# Editing a nanobody against a Rhodobacterales aldolase

The target is 2,4-dihydroxyhept-2-ene-1,7-dioic acid aldolase from Rhodobacterales.

Target sequence: MADDLSSTGRFATGQAYRYMVQLCKHFAHKIPAEVEGDTGSIRFDLGTARLTASPAELTCAVSGADAAAVATLQDIIDRHLARFAFREGFANMDWSPAA

Starting nanobody, numbered sequentially along the chain: QVQLVESGGGLVQAGGSLRLSCAASGFIDGISFTGWYRQAPGKQRELVAAIFDDGDTNYADFVKGRFTISRGNAKNTVYLQMNSLSVEDTAVYYCATGVWNKVLGYDIEYWGQGTQVTVSS

Here is the predicted structure of the unmutated complex.
């Protein structure tokens, strides 16, 4: 836990809350995922994703044991958002370097 | 291993119709979504239509009213009914399906090899 890597992704959008709920709802059928107020969480076997929705931005902090886990979590989040937000031309979040 | 097979492509005159099929086979624990994409020469691949596991559908703006995505009964098959086709619909059409992987704890995206749709004027 003290050696986990994390990365925060940002996506400027007026639909942040909607996408956060869509993400959490999608995964809740199979793994622990929940929404509380403007935040959401998803617990994968390989790490966690924590989302925060504001009127203008969706952020997602992913955390995993190593760089490969973080990269996989980033890809999972990006692929799903691309399906929900394809009308906005979304390809990927603006991810910080894993640290 | 999951395999996706597209079928139903071909040559059709403008104004005509085609029905594309995407059949998933192999060990399937559950399907999270199926999407149809297309790629015309010199263009980027673009989403055409998607159907999610809860039954919601999405369509690209260029499709509105002409195409319908649907799920087959009792089978892992998704259809794209394409009506009122024009020359600008000419492309290779691909399906992609998210399939739950219980070992990994998330869904994996699989792609078909594509089926050619050619619309003649």
């Amino acid at each position: 836990m003290a050696d986990d890597l994390s990365s925060t992704g940002r996506f400027a959008t007026g639909q942040a809350y909607r996408y956060m709920v869509q993400l959490c709802k999608h995964f809740a059928h199979k793994i622990p995922a929940e929404v509380e107020g403007d935040t959401g969480s998803i617990r994968f076997d390989l790490g966690t994703a924590r989302l925060t929705a504001s009127p203008a931005e969706l952020t997602c902090a992913v955390s995993g044991a190593d760089a490969a886990a973080v990269a996989t979590l980033q890809d999972i989040i990006d692929r799903h958002l691309a399906r929900f937000a394809f009308r906005e031309g979304f390809a990927n979040m603006d991810w910080s370097p894993a640290a | 291993q999951v395999q996706l097979v597209e079928s139903g492509g071909g040559l059709v005159q403008a104004g005509g119709s085609l029905r594309l099929s995407c059949a998933a086979s192999g060990f399937i624990d559950g399907i999270s979504f199926t999407g149809w994409y297309r790629q015309a020469p010199g263009k980027q691949r673009e989403l055409v239509a998607a159907i999610f596991d809860d039954g919601d559908t999405n369509y690209a703006d260029f499709v509105k009213g002409r195409f319908t995505i649907s799920r087959g009964n009792a089978k892992n098959t998704v259809y794209l009914q394409m009506n009122s086709l024009s020359v600008e619909d000419t492309a290779v059409y691909y399906c992609a399906t998210g399939v739950w992987n219980k070992v990994l704890g998330y869904d994996i995206e699989y792609w078909g090899q594509g089926t050619q749709v050619t619309v003649s004027s």

Every structure and outcome here is a computed prediction, and no binding has been measured.

## The loops facing target R79 and R83

Do N to S at position 58 and D to N at position 107 impair the nanobody's binding?

Yes, predicted binding is impaired, and the starting design remains the incumbent, the best design so far. In it, binder N58 in CDR2 rests against target F86. Binder D107 in CDR3 forms a salt bridge with target R83, a hydrogen bond to H80 and a backbone hydrogen bond to R79. The variant cannot be placed reliably, so neither edit can be singled out.

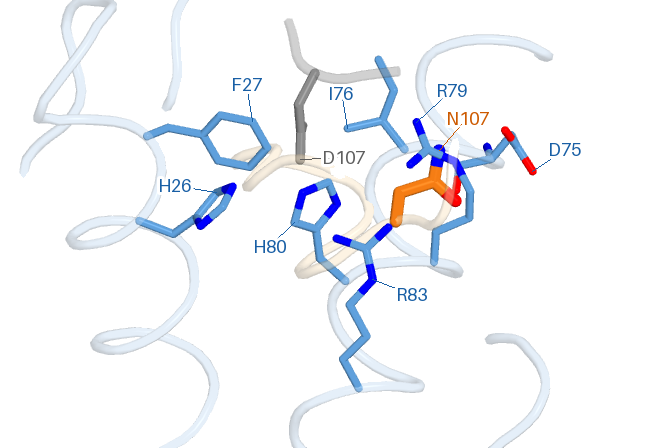
D to N at position 107, laid onto the earlier pose near target R79, H80 and R83, with the old side chain gray, the new one orange and target residues blue. Throughout, dashed lines are the polar contacts of just the one model drawn; only those that persist from model to model count as bonds in the text.

Does the variant with G to A at position 98 show enhanced affinity over the incumbent?

Yes, predicted affinity is enhanced, and the edit is kept. The CDR3 glycine has no lasting contact, while alanine just grazes target R83. So light a touch explains little, though alanine may also steady the loop by limiting its flexibility.

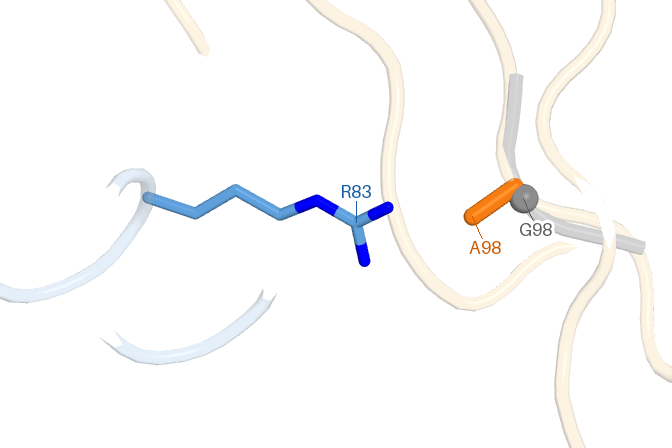
G to A at position 98, beside target R83.

What happens to affinity with G to D at position 30 and E to D at position 109?

Modelled affinity rises, and both edits carry forward. Binder position 30 in CDR1 goes from no stable contact to a salt bridge with target K30. In CDR3, binder E109 pairs only with target R83, whereas the shorter D109 pairs with both R79 and R83 and lies against R79. Both edits match acids to basic residues, and either could supply the gain.

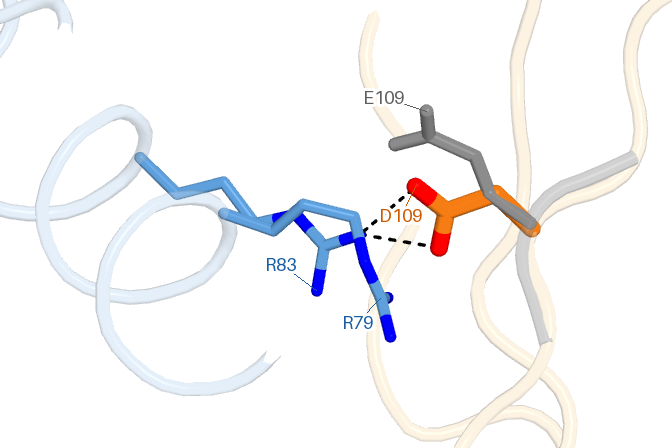
E to D at position 109, with target R79 and R83.

Is the variant with Y to R at position 59 and D to G at position 109 an improvement?

No, it is predicted to be a large step backward. Binder Y59 in CDR2 makes a backbone hydrogen bond to target R87, while arginine only brushes F86 and R87. Glycine at 109 gives up both salt bridges. The pose shifts, and binder Y106 leaves target L46, T72 and I76 for F27. New hydrogen bonds from binder N58 and L104 apparently fail to compensate.

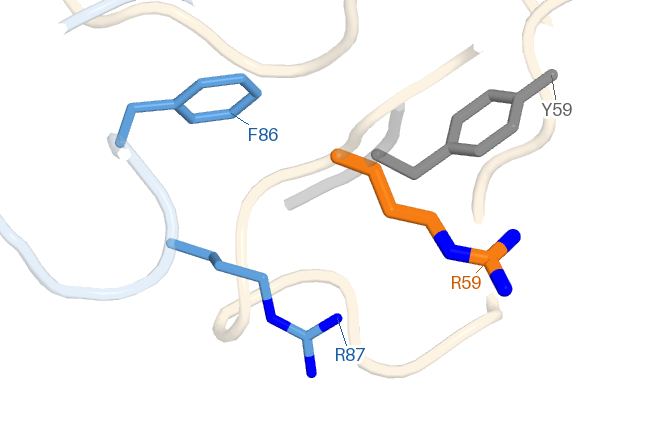
Y to R at position 59, near target F86 and R87.

Does the binder gain or lose affinity with F to Y at position 33 and G to Y at position 105?

It loses a great deal of predicted affinity. In the incumbent, F33 in CDR1 lies against target R83, and G105 in CDR3 skims target I31, F44 and D45. Added bulk could crowd either site, but the variant has no dependable pose in which to check this.

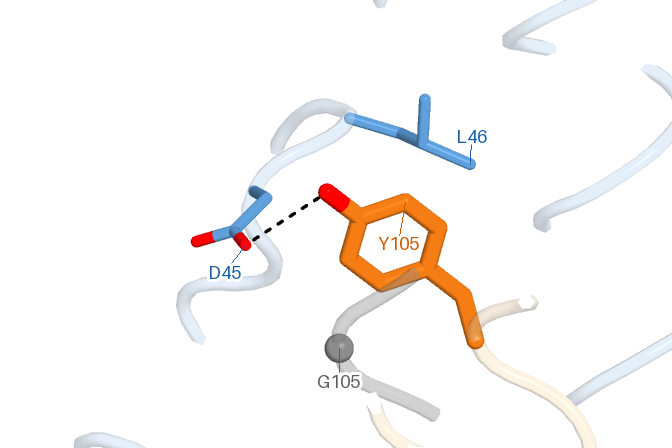
G to Y at position 105, near target D45 and L46.

Do V to I at position 99 and D to P at position 107 impair binding?

No, predicted binding is left about intact, and the incumbent stays. Neither residue at CDR3 position 99 engages the target steadily. Binder D107 by now hydrogen-bonds to target H26 and H80. Proline loses those bonds but sits against F27 and H80 and keeps the backbone bond to R79. Binder D29 and D30 also gain contacts with target K30, so the gains may offset the losses.

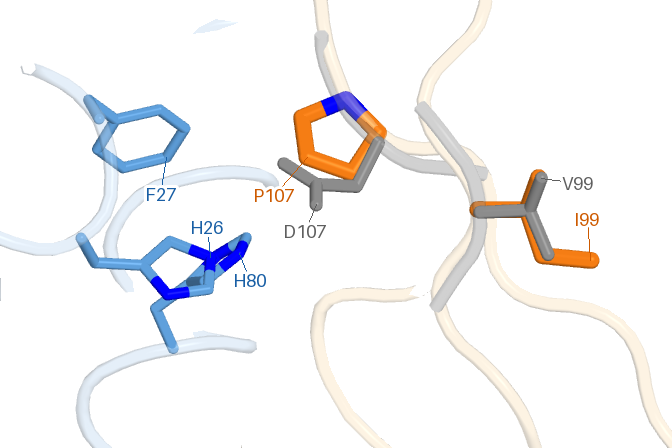
D to P at position 107 and V to I at position 99, with target H26, F27 and H80.

Does the variant with F to H at position 33 and D to K at position 109 show enhanced affinity?

No, computed affinity is greatly diminished, and no reliable pose emerges. Lysine puts a positive charge where binder D109 pairs with target R79 and R83, so repulsion is plausible. Histidine also replaces the ring lying against R83 with a smaller, more polar one and may share the blame.

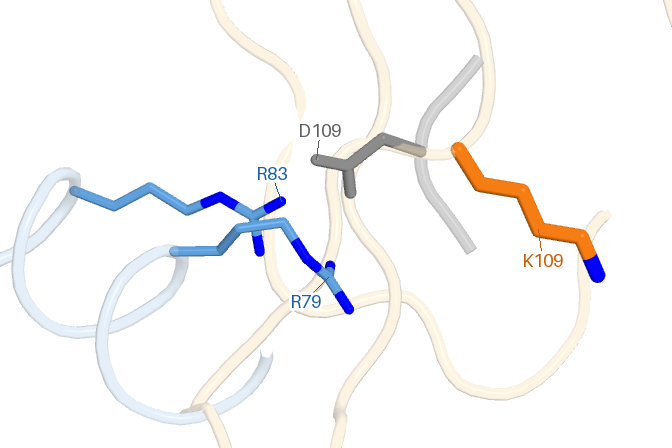
D to K at position 109, laid onto the earlier pose beside target R79 and R83.

What happens to affinity when D to Q at position 109 is introduced alone?

Predicted affinity falls. Neutral glutamine holds no steady contact, so this position's salt bridges to target R79 and R83 disappear. Binder D107 picks up a salt bridge with target R79 but loses its hydrogen bonds to H26 and H80. This single edit suggests that the short, negatively charged side chain matters here.

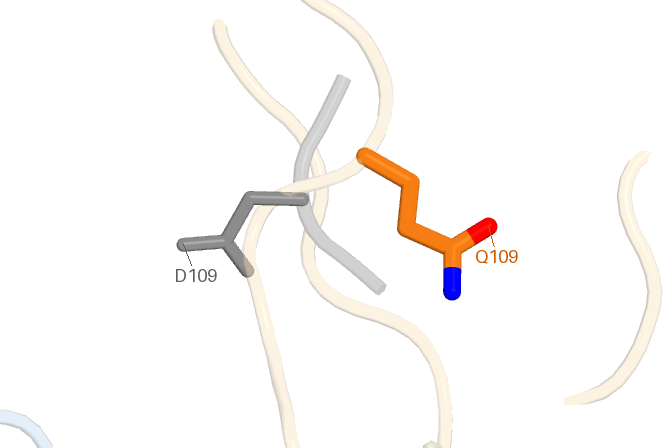
D to Q at position 109, with the old binder laid onto the new pose and no target residue close enough to draw.

## The CDR3 aromatics and the surface around target K30

Is W to Y at position 100 an improvement over the incumbent?

No, modelled binding is far worse. Binder W100 in CDR3 covers target F27, K30 and I31, while tyrosine reaches only K30 and I31. The salt bridge from binder D30 to target K30 also goes. Tryptophan's larger double ring probably spans this patch in a way that tyrosine cannot.

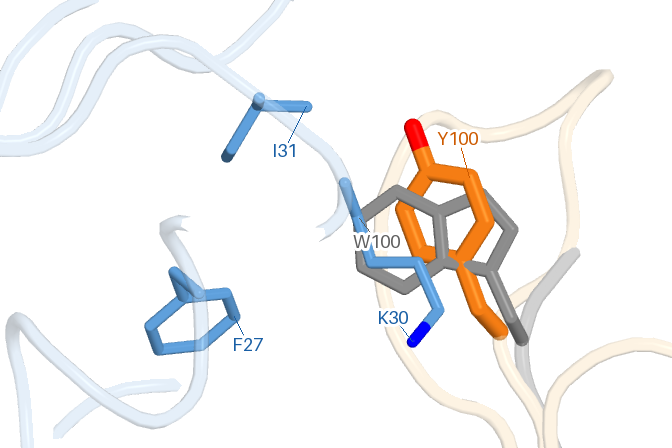
W to Y at position 100, with target F27, K30 and I31.

Is affinity gained or lost with Y to P at position 59 and Y to F at position 106?

Much of the predicted affinity is lost. Proline keeps the backbone hydrogen bond to target R87. In CDR3, phenylalanine retains tyrosine's contacts with target L46, T72 and I76 but loses F44. The missing hydroxyl may matter, or proline may strain CDR2, and this step cannot separate the two.

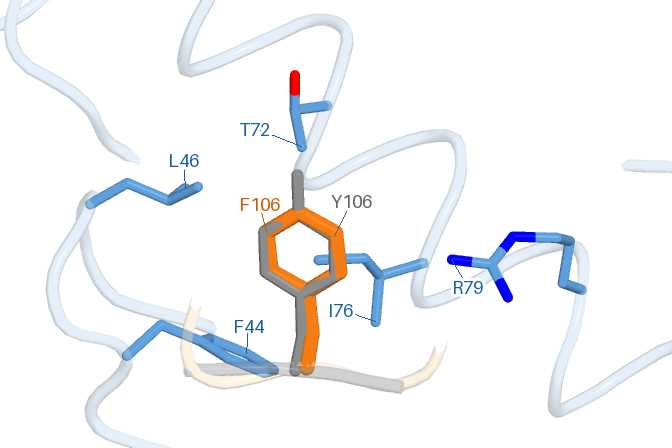
Y to F at position 106, among target F44, L46, T72 and I76.

Do I to T at position 28 and S to T at position 32 impair binding?

No, they improve predicted binding, and both CDR1 edits join the incumbent. Position 28 has no stable contact before or after. Binder S32 only grazes target H26, whereas threonine, with its extra methyl group, settles against it. Binder D29 gains a salt bridge with target K30, and binder D30 now leans on that lysine too. The loop seems better seated, though either edit could be responsible.

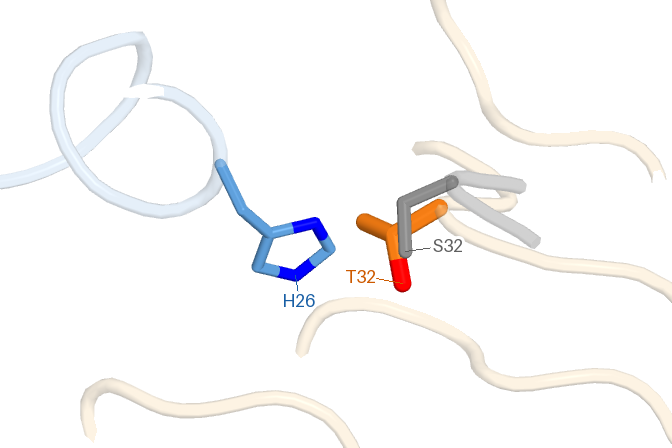
S to T at position 32, beside target H26.

Does the variant with D to Y at position 30 and Y to S at position 106 show enhanced affinity?

No, expected affinity is sharply diminished. Tyrosine at 30 still touches target K30 but cannot form the salt bridge. The small serine at 106 keeps only target I76, giving up F44, L46 and T72. Both losses could contribute, despite a new hydrogen bond from binder N58 to the backbone of target F84.

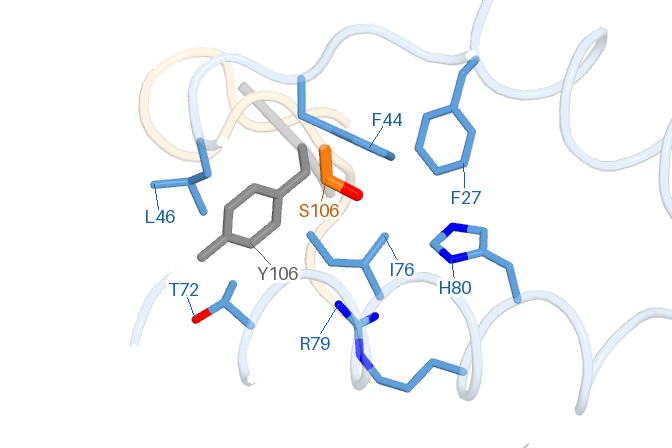
Y to S at position 106, with target residues including F44, L46, T72 and I76.

What happens to affinity with F to Y at position 52 and W to Y at position 100?

Predicted affinity falls steeply. In CDR2, binder Y52 keeps phenylalanine's contact with target F84 but trades packing against R83 for a hydrogen bond to its backbone. Binder Y100 again misses target F27. Since that edit is very costly alone, this step says little about position 52.

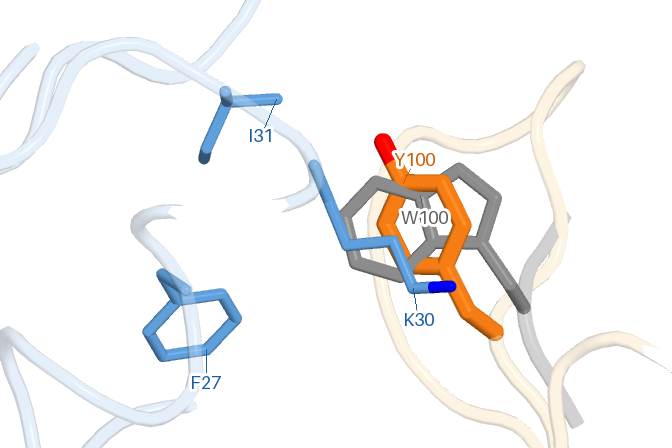
W to Y at position 100, beside target F27, K30 and I31.

Is Y to R at position 106 an improvement over the incumbent?

No, it is a major setback for predicted binding. Arginine keeps target T72 and I76 but loses F44 and L46, and the salt bridge from binder D29 to target K30 also goes. A flexible, charged side chain appears to be a poor substitute for a ring on this largely hydrophobic patch.

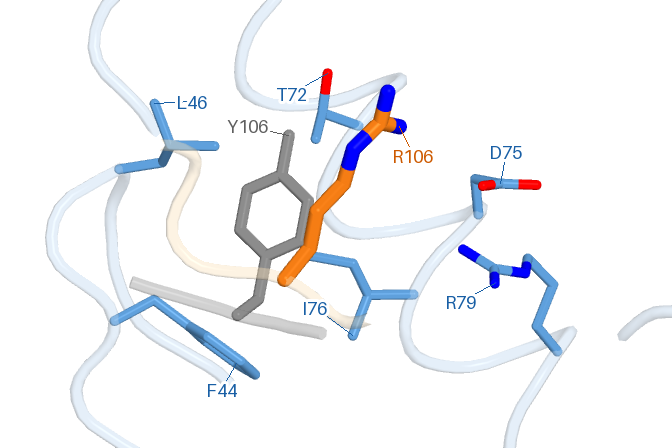
Y to R at position 106, among target F44, L46, T72, I76 and R79.

## Around target R79 to F86 and the neighbouring loops

Does the binder gain or lose affinity with F to A at position 33 and D to N at position 107?

It is predicted to lose heavily, and its placement becomes uncertain. Alanine removes the ring that lies against target R83, and asparagine removes the charge from the side chain bonded to target H26 and H80. The earlier tolerance of proline at 107 casts suspicion on position 33, but asparagine at 107 also appears in another losing variant.

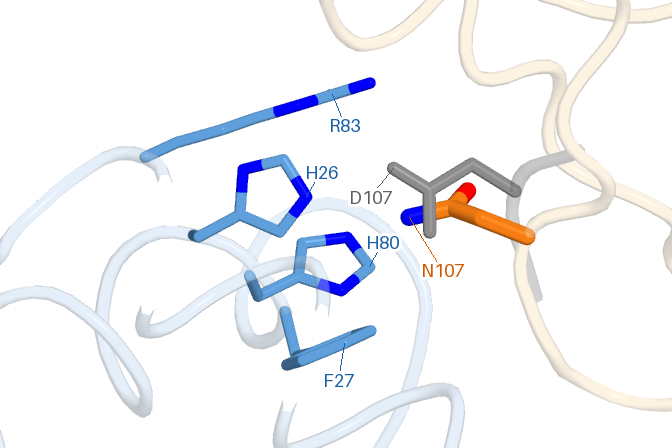
D to N at position 107, with target H26, F27, H80 and R83.

Do D to E at position 30 and N to F at position 58 impair binding?

Yes, modelled binding is impaired. Glutamate keeps both the packing and the salt bridge with target K30, and phenylalanine rests on target F86 as asparagine does. The contacts do not explain the loss.

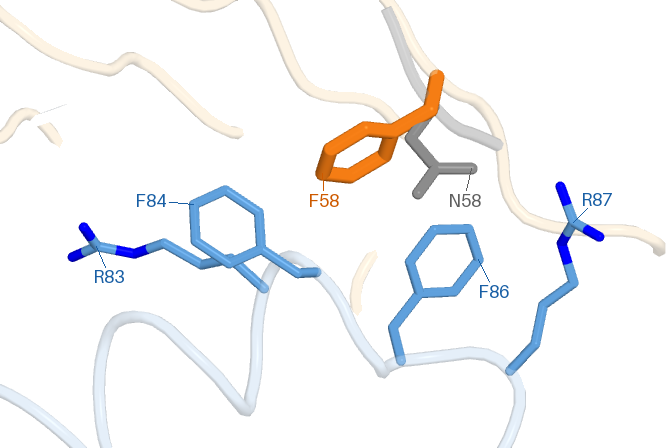
N to F at position 58, near target R83, F84, F86 and R87.

Does the variant with T to S at position 34 show enhanced affinity?

No, predicted affinity is comparable, and the edit is not kept. Neither side chain at this CDR1 position holds a contact with the target. Binder D29 loses its salt bridge with target K30, and binder D30 its packing there, which suggests that these two contacts contribute little.

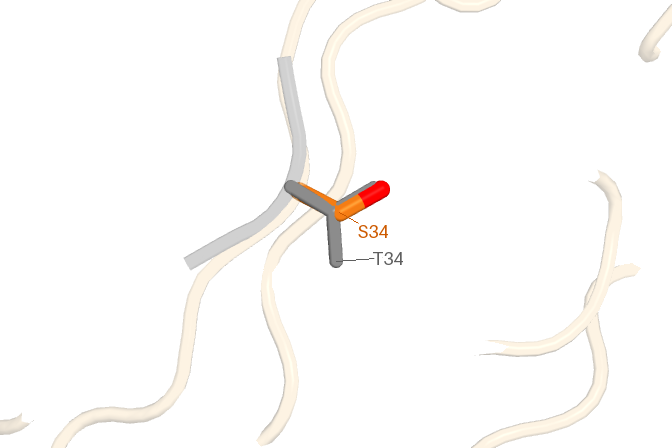
T to S at position 34, with no target residue close enough to draw.

What happens to affinity with L to T at position 104 and D to E at position 109?

Computed affinity falls sharply, leaving no trustworthy pose. In the incumbent, L104 in CDR3 only brushes target D45, while binder D109 bridges target R79 and R83. Glutamate keeps the charge but may be too long to fit both. The starting design docks with glutamate here, however, so the edit at 104 may matter as well.

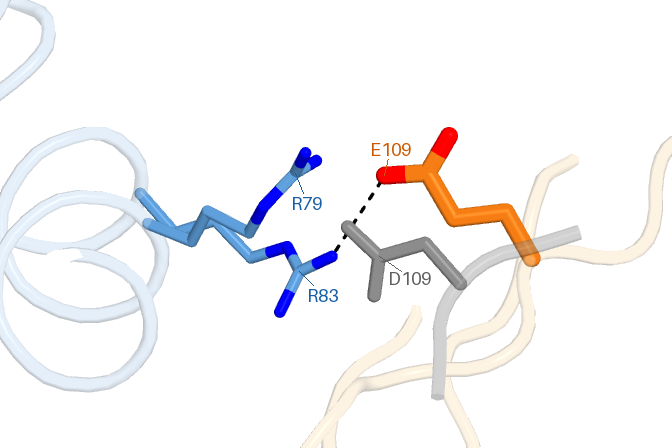
D to E at position 109, with target R79 and R83.

Is the variant with A to D at position 98 and D to Q at position 109 an improvement?

No, it is a predicted step backward. Binder D98 turns alanine's light touch on target R83 into salt bridges with R79 and R83, while binder Q109 keeps only the packing against R79. Binder D29 and D30 each lose a contact with target K30. Moving the acid preserves its partners, but apparently does not replace aspartate at 109.

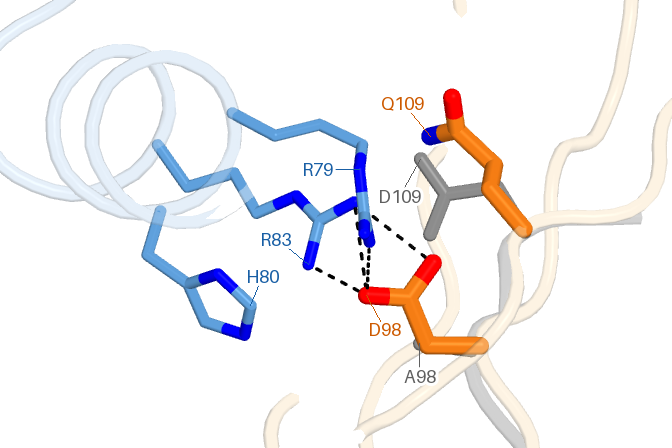
D to Q at position 109 and A to D at position 98, with target R79, H80 and R83.

## The whole interface

The best design carries I to T at position 28, G to D at position 30, S to T at position 32, G to A at position 98 and E to D at position 109. It is predicted to bind far better than the start, with a confidently modelled interface.

Final sequence: QVQLVESGGGLVQAGGSLRLSCAASGFTDDITFTGWYRQAPGKQRELVAAIFDDGDTNYADFVKGRFTISRGNAKNTVYLQMNSLSVEDTAVYYCATAVWNKVLGYDIDYWGQGTQVTVSS

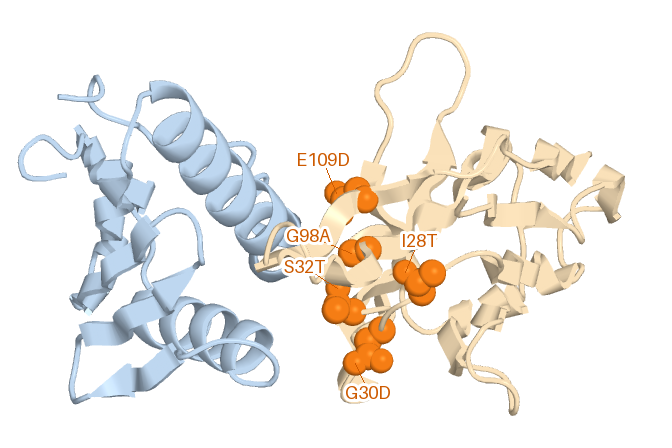
The final complex, with the target pale blue, the binder pale orange and the side chains that differ from the start as orange spheres.

The predictions favor short acidic side chains opposite the target's basic residues. The clearest case is binder D109 against target R79 and R83, followed by binder D30 against target K30, which is only tested alongside other edits. Binder D54 and D61 pair with target K25 and R87 respectively, but their importance is untested.

They also favor large aromatics in CDR3: tryptophan at 100 across target F27, K30 and I31, and tyrosine at 106 on target F44, L46, T72 and I76. Binder F33 and F52 lie against target R83, and every variant that changes F33 fares far worse, though always with a second edit. Small additions suit the loops, namely alanine at 98 and, together with threonine at 28, threonine at 32. Position 107 can hold aspartate or, in the one pairing tried, proline, both keeping the backbone bond to target R79.

Above all, the predictions favor avoiding a neutral or positive residue at 109, a smaller ring at 100 and the loss of tyrosine at 106.